The binder covers a stretch of helices and loops on an Rrf2 family protein from Oscillospiraceae, a surface that mixes acidic, basic and aromatic side chains. The binder is a nanobody, numbered sequentially along its chain rather than by an antibody scheme.

Target sequence: MFITRETDYALRILRALSDGKRRHLAQVCEQQLVPSSFAYKIIRKLERAGYLEVARGTGGGCTLTADLRTWTLFDLLDAMGEDFRVNACIDPAFECPWRNRYGACPTNSRLCEIQRTINAELQRHTIYQLLFDDSSDAR

Starting nanobody: QVQLVESGGGLVQVGGSLRLSCVVSGSTFSGRRMGWYRQAPGKRREMVADISGAGLTSYAGSVKGRFTISRDNAKKTSYLQMNNVKPEDTGVYYCRLGAQYGYWGQGTQVTVSS

The predicted pose of the binder on its target:
């Protein structure tokens, strides 16, 4: 499952921070039903990617720095380290015995085209739309 | 359509310097991880340098202290400053947008001559 529970929790944290106010992490996790065992790992991933800032000191706190209205589901999945490749061979750095011996691989070419379509779809959805738009998708 | 265009490659003398650029279009850039990789003929593509959305950097041991990765979010551009280059730095340099899944540029040739 390439959209994991950690990513679901990340979305809840981003929702709680969406008004731009600094909030105590423990309060966010309690209100958003995010287990504390996941919280620090998720916050670390989001901080590294520039989604939020963590203030040290009494109580601590998190503030949104991401632009939720332009940053996408694709961006969040990437920040959370989700693997949404349709096959490992999509990565040119992947060492493929077939390509090493024979060069071209038609299956790889087709899977790259499929991956491109998936990536484009993930890029059409902003994080803000995921959190706040009441969009019924019958597709 | 996401596009990554590398530039700045070419011939450089041993001990010299070169600056590579990678311009990203068709995608968000801020918050995205950027990387530089290189590939010598007959070898695997290897990581050279990496910079997170927040600006945190990491380097391959073979280039640490000589190369510097940076980014300009307003220009959607990543830079690789290559100093004190060695013959083993010769290869095609690729930029990568993304952490787990990455978009790749077409590459730019760097040739280090003695």
């Amino acid at each position: 499952m390439f959209i994991t529970r950690e990513t679901d929790y990340a979305l809840r944290i981003l929702r709680a921070l969406s008004d731009g106010k600094r909030r105590h992490l423990a309060q966010v996790c309690e209100q958003q039903l995010v287990p504390s065992s996941f919280a620090y790992k998720i916050i670390r991933k989001l901080e590294r990617a520039g989604y939020l800032e963590v203030a040290r000191g009494t109580g601590g706190g998190c503030t949104l720095t991401a632009d939720l209205r332009t940053w996408t589901l694709f961006d969040l999945l990437d920040a959370m380290g989700e693997d949404f490749r349709v096959n490992a061979c999509i990565d040119p750095a992947f060492e493929c015995p077939w390509r090493n011996r024979y060069g071209a691989c038609p299956t790889n070419s087709r899977l790259c085209e499929i991956q491109r379509t998936i990536n484009a779809e993930l890029q059409r959805h902003t994080i803000y739309q995921l959190l706040f738009d009441d969009s019924s998708d019958a597709r | 359509q996401v596009q990554l265009v590398e530039s700045g490659g070419g011939l450089v003398q041993v001990g010299g310097s070169l600056r590579l650029s990678c311009v990203v279009s068709g995608s968000t850039f801020s918050g995205r991880r950027m990387g530089w990789y290189r590939q010598a003929p007959g070898k695997r593509r290897e990581m050279v340098a990496d910079i997170s959305g927040a600006g945190l950097t990491s380097y391959a041991g073979s280039v640490k202290g000589r190369f510097t990765i940076s980014r300009d979010n307003a220009k959607k551009t990543s830079y690789l400053q290559m100093n004190n280059v060695k013959p083993e730095d010769t290869g095609v340099y690729y930029c990568r947008l993304g952490a787990q899944y990455g978009y790749w540029g077409q590459g730019t040739q760097v040739t280090v001559s003695s």

Every structure and outcome here is computed, and none has been measured.

At the outset, the binder's CDR1 loop lies against target W71, F74, D75 and D78, and CDR2 meets target R48. CDR3 reaches target F84, R85, N119 and Q123, among others, while framework residues touch target P92 and E95. All mutations are in the binder. Each candidate is built from and compared with the template, the best design so far.

## Candidate 1: position 54

Is A54V likely to strengthen binding? No, it probably weakens it greatly. In CDR2, A54 rests against target R48, and their backbones share a hydrogen bond. With valine, no reliable complex emerges. A branched side chain may be hard to accommodate where two backbones come so close.

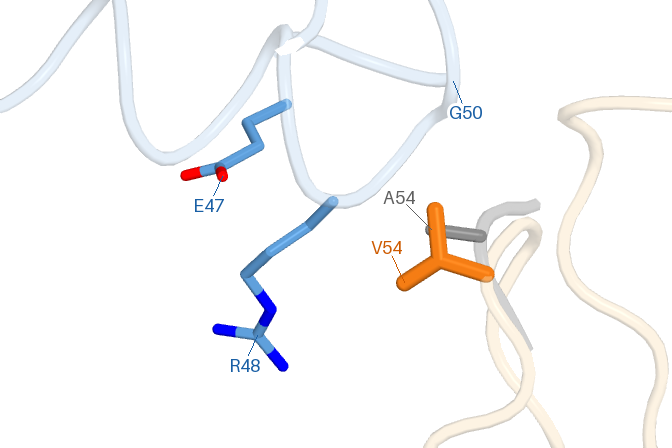
A54V is shown with target E47, R48 and G50, with the old side chain gray, the new one orange and the target's residues blue. Only one of the repeated predictions is pictured each time, with dashes for its possible hydrogen bonds; the discussion ignores those that don't recur across predictions.

## Candidate 2: three loops

What is the net effect of G31A, L56P and Y103W? A large predicted loss in binding. Binder G31 grazes target A49 and W71, L56 touches target R48, and Y103 contacts target F74 while hydrogen-bonding to N119 and Q123. The candidate's placement is uncertain. Proline constrains the backbone and the other mutations add bulk, but their effects cannot be separated.

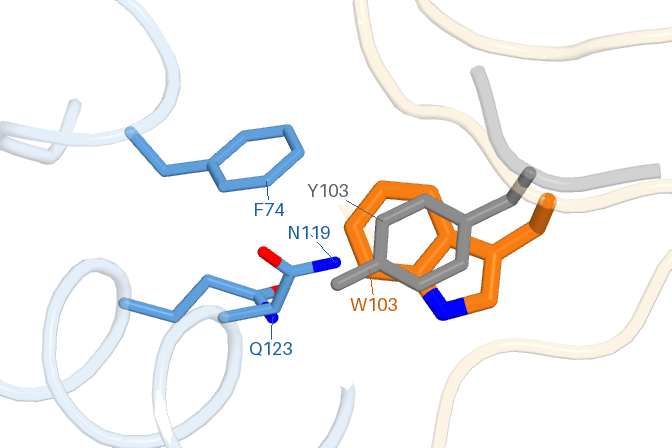
Y103W is shown with target F74, N119 and Q123.

## Candidate 3: position 31

Does the G31L variant lose affinity? Yes, a great deal, by prediction. This CDR1 glycine only brushes target A49 and W71, yet leucine leaves no dependable docking. Since alanine here also belongs to a losing candidate, the site may lack room or need glycine's flexibility.

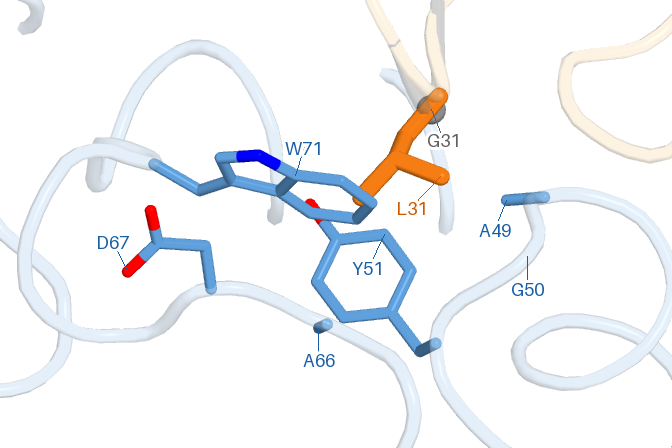
G31L, laid onto the template's pose, is shown with target A49, G50, Y51, A66, D67 and W71.

## Candidate 4: position 30

Does S30V leave binding unchanged? No, modelled binding falls steeply. Binder S30 lies against target W71, and the valine version finds no convincing position. Valine might seem a good partner for tryptophan, but this part of CDR1 may need something small or polar.

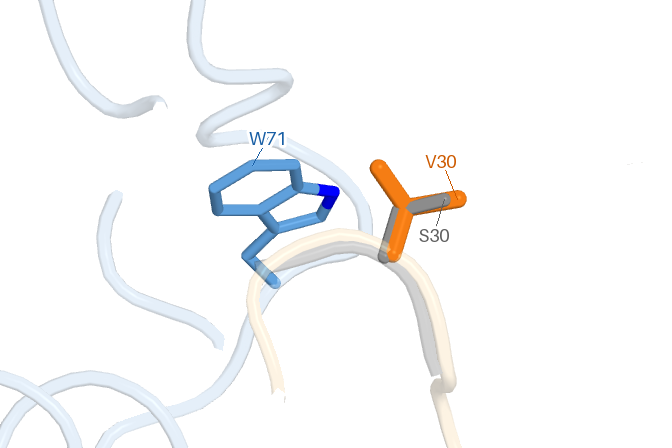
S30V is shown with target W71.

## Candidate 5: CDR1 and CDR3

What do T28I, S30I and A99S do to affinity? They are predicted to lower it sharply. In the template, T28 hydrogen-bonds to target D75, S30 touches target W71, and the A99 backbone bonds to target D78. The new complex is too uncertain to read. Both isoleucines remove hydroxyls, and S30I resembles S30V, though no single cause is isolated.

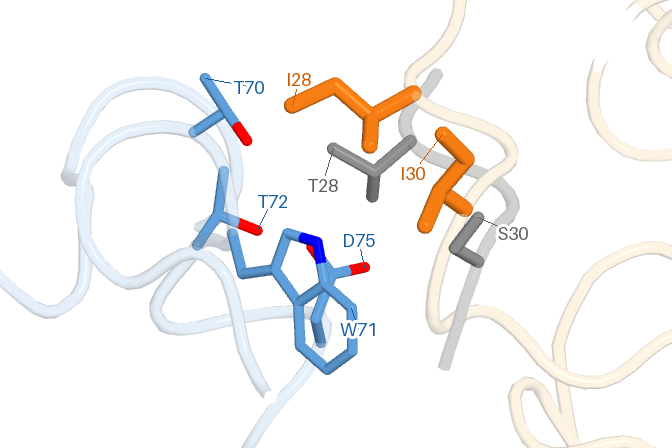
T28I and S30I are shown with target T70, W71, T72 and D75.

## Candidate 6: position 101

How does Y101V rate as a modification? Beneficial to binding, most likely. The CDR3 tyrosine touches target F84, R85, I90, Q115 and N119. Valine keeps the first two and adds target F74, while binder Q100 loses contact with target G81. A compact hydrophobic group may sit better by the two phenylalanines, despite reaching fewer residues. This candidate becomes the template.

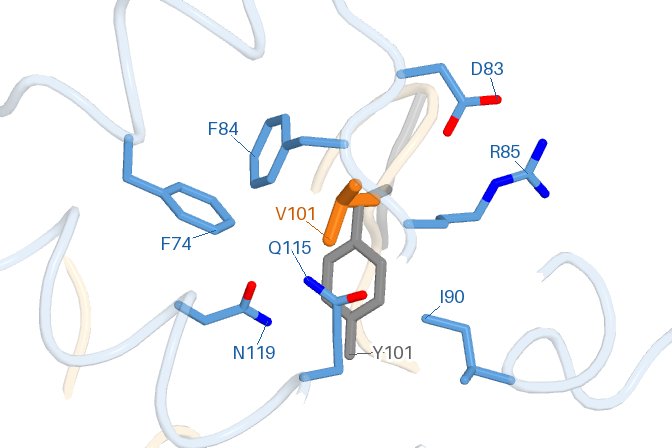
Y101V is shown with target F74, D83, F84, R85, I90, Q115 and N119.

## Candidate 7: positions 32, 99 and 101

Are R32L, A99L and V101Y likely to strengthen binding? No, they probably weaken it severely. Binder L32 stays against target F74, D75 and D78 but gives up arginine's salt bridges to both aspartates. Binder L99 keeps the backbone bond to target D78.

The restored tyrosine hydrogen-bonds to target D78, D83 and R85 but loses target F74, and binder S52 loses its bond to the target R48 backbone. Undoing Y101V plausibly contributes, although any of the three could matter.

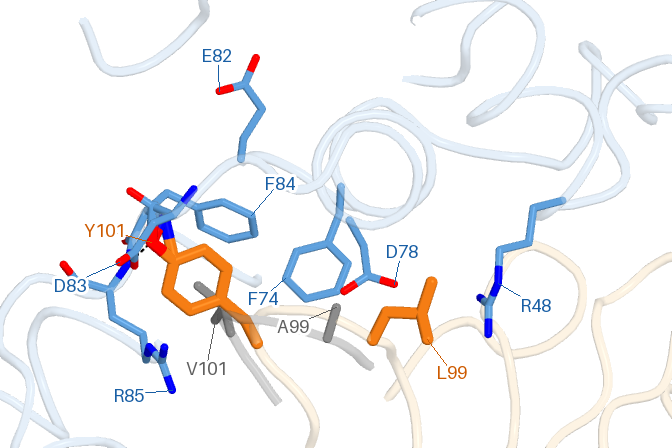
V101Y and A99L are shown with target R48, F74, D78, E82, D83, F84 and R85.

## Candidate 8: positions 32 and 53

What is the net effect of R32K and G53F? A heavy loss in computed binding. Lysine keeps the salt bridge to target D75 but not to D78. Binder G53 skims target R48, A49 and G50, whereas phenylalanine leans on target W71.

Binder Q100 gains contacts with target D78 and G81, but binder T28 loses its bond to target D75, and binder A54 leaves target R48. The new ring may push CDR2 out of place.

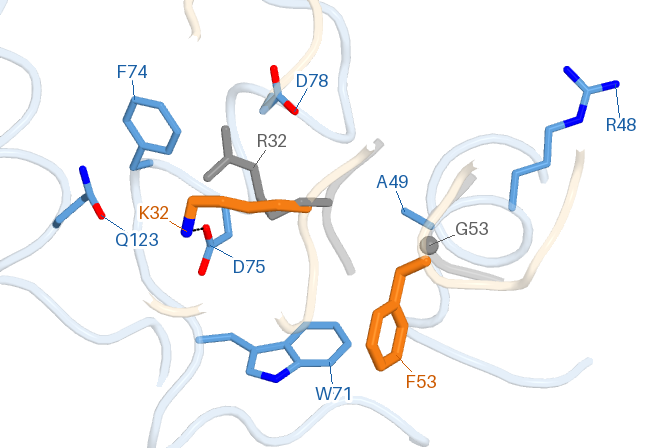
R32K and G53F are shown with target R48, A49, W71, F74, D75, D78 and Q123.

## Candidate 9: position 103

Does the Y103S variant lose affinity? No, predicted affinity is about the same. The CDR3 tyrosine touches target F74 and hydrogen-bonds to target N119 and Q123, while serine makes no lasting contact. The contacts do not explain why this costs so little. The template keeps Y103.

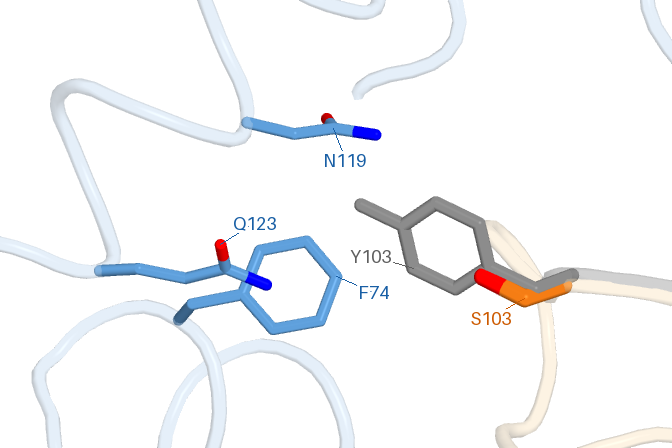
Y103S is shown with target F74, N119 and Q123.

## Candidate 10: position 54

Does A54D leave binding unchanged? No, expected binding drops a long way. Aspartate forms a salt bridge with target R48, but the backbone bonds to that residue from binder positions 54 and 52 both disappear. Together with A54V, this suggests that alanine's close fit matters more than a complementary charge.

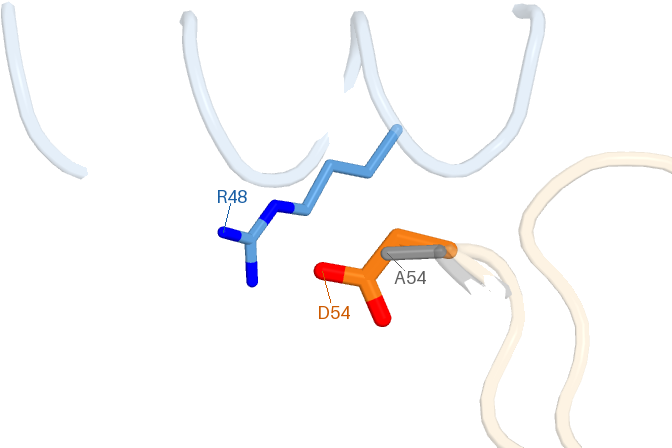
A54D is shown with target R48, with the old binder laid onto the new pose.

## Candidate 11: three loops

What do T28N, S52A and A99Y do to affinity? They raise it, according to the prediction. Binder N28 keeps the hydrogen bond to target D75 and adds one to the target T70 backbone, as an amide's several bonding groups allow. Binder A52 trades serine's hydrogen bond for simple contact with target R48.

Binder Y99 retains the backbone bond to target D78, lies against that residue and hydrogen-bonds to target R48. Framework R45 also reaches target A93. The gain belongs to the set, and all three mutations enter the template.

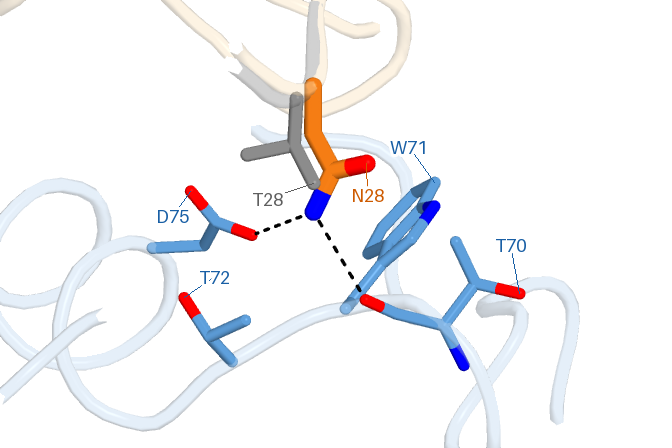
T28N is shown with target T70, W71, T72 and D75.

## Candidate 12: positions 28 and 56

How do N28G and L56S rate? Harmful to binding, most likely. Glycine gives up asparagine's bonds to target T70 and D75, a plausible cost. Serine, like the template's leucine, hardly reaches target R48. Binder R33 now sits near that like-charged residue, and the binder loses contacts with target D91 and A93.

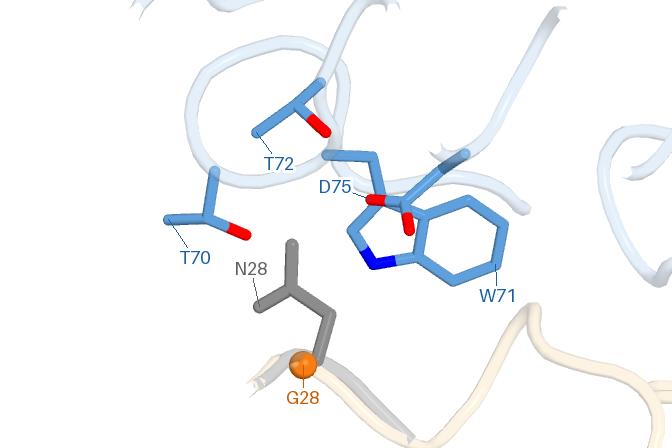
N28G is shown with target T70, W71, T72 and D75.

## Candidate 13: positions 28, 32 and 56

Are N28L, R32F and L56H likely to strengthen binding? No, they probably weaken it greatly, and no trustworthy arrangement emerges. Leucine cannot make asparagine's bonds to target T70 and D75, nor phenylalanine the salt bridges to target D75 and D78. Histidine replaces a marginal contact with target R48. Stripping polar partners from target D75 may be the problem.

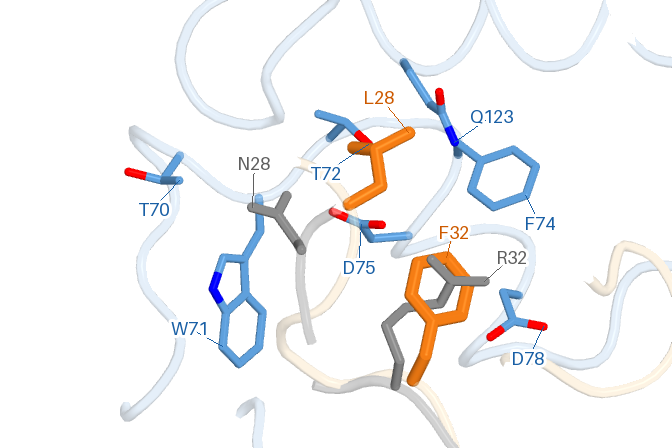
N28L and R32F, laid onto the template's pose, are shown with target T70, W71, T72, F74, D75, D78 and Q123.

## Candidate 14: positions 28 and 32

What is the net effect of N28Y and R32F? A large predicted loss in binding, with the docking unresolved. Two rings replace the CDR1 side chains that bond to target T70, D75 and D78, and may crowd this patch. R32F is shared with the previous candidate but is not tested alone.

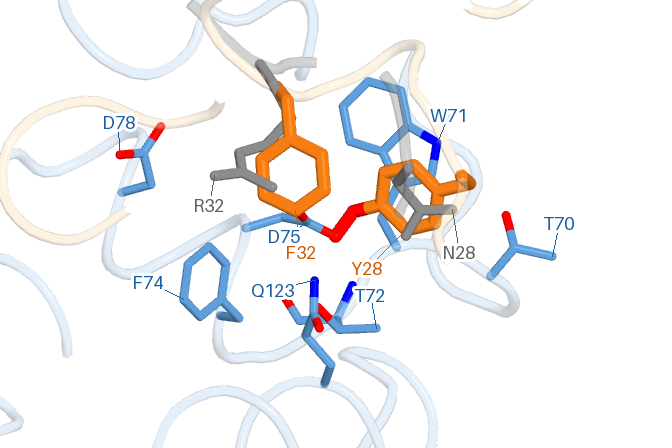
R32F and N28Y are shown with target T70, W71, T72, F74, D75, D78 and Q123.

## Candidate 15: CDR2

Does the variant with D50L, A54E and L56R lose affinity? Yes, substantially in the model, which cannot place it reliably. Binder D50 and L56 only graze target R48, while A54 bonds to its backbone. Enlarging position 54 may again be costly, and removing an acid while adding arginine could repel target R48.

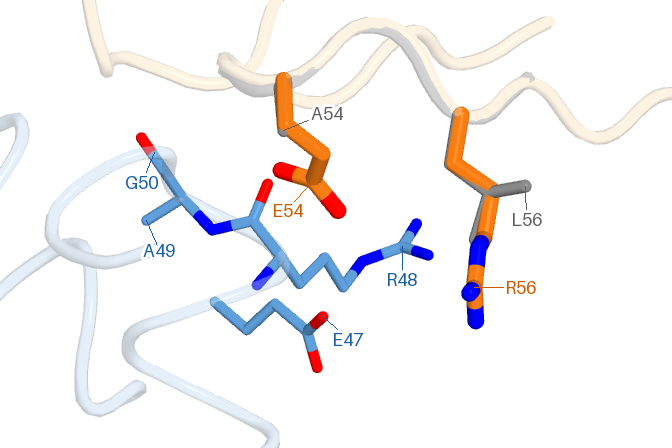
A54E and L56R, laid onto the template's pose, are shown with target E47, R48, A49 and G50.

## Candidate 16: positions 32 and 56

Do R32L and L56F leave binding unchanged? No, predicted binding goes up. Leucine loses arginine's salt bridges but stays against target F74, D75 and D78. Phenylalanine turns a glancing contact with target R48 into a firm one, and aromatic rings often pair well with arginine.

The binder R33 backbone now bonds to target D78, binder R45 reaches target P92, and binder V101 reaches target Q115. Binder R96 and W104 lose their bonds to target D91. R32L also appears in losing candidate 7, so its effect may depend on the accompanying mutations. Both mutations are kept.

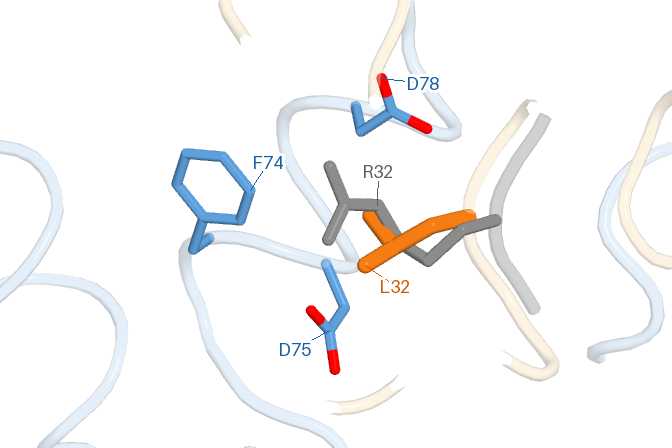
R32L is shown with target F74, D75 and D78.

## What this target wants

Candidate 16 is the best design, carrying T28N, R32L, S52A, L56F, A99Y and Y101V. Its modelled interface is confident, and its predicted binding is far better than the starting nanobody's.

Final sequence: QVQLVESGGGLVQVGGSLRLSCVVSGSNFSGLRMGWYRQAPGKRREMVADIAGAGFTSYAGSVKGRFTISRDNAKKTSYLQMNNVKPEDTGVYYCRLGYQVGYWGQGTQVTVSS

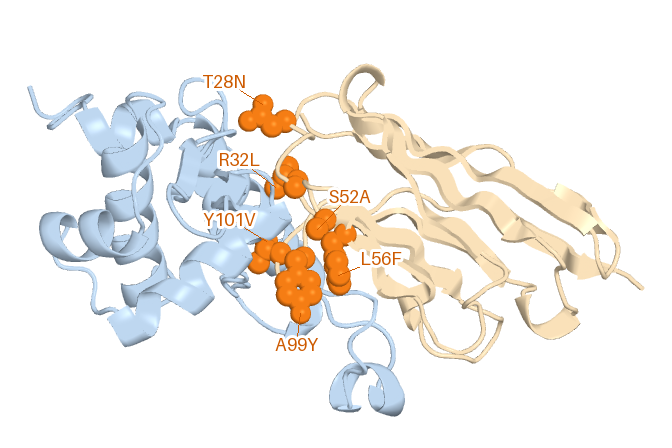
The whole final complex is shown with the target pale blue, the binder pale orange and the side chains that differ from the start as orange spheres.

Around target T70, W71 and D75, the predictions favor a hydrogen-bonding side chain at binder position 28, as with N28, followed by small S30 and G31. Binder position 32 need not be charged, since leucine can cover target F74, D75 and D78 while the backbones of binder R33 and Y99 bond to that last aspartate.

At target R48, they favor a compact CDR2 with A52, G53 and A54, flanked by aromatic F56. Near target F84 and R85, they favor valine over tyrosine at binder position 101. Framework R44, R45 and W104 cover target P92, A93 and E95, while binder Y103 appears dispensable where tested.

The predictions argue against enlarging binder positions 30, 31 and 54, and against trading the backbone bonds at target R48 for a salt bridge. Glycine or large hydrophobic residues at binder position 28, and phenylalanine at 32 or 53, also look unfavorable, though that evidence comes only from combined mutations.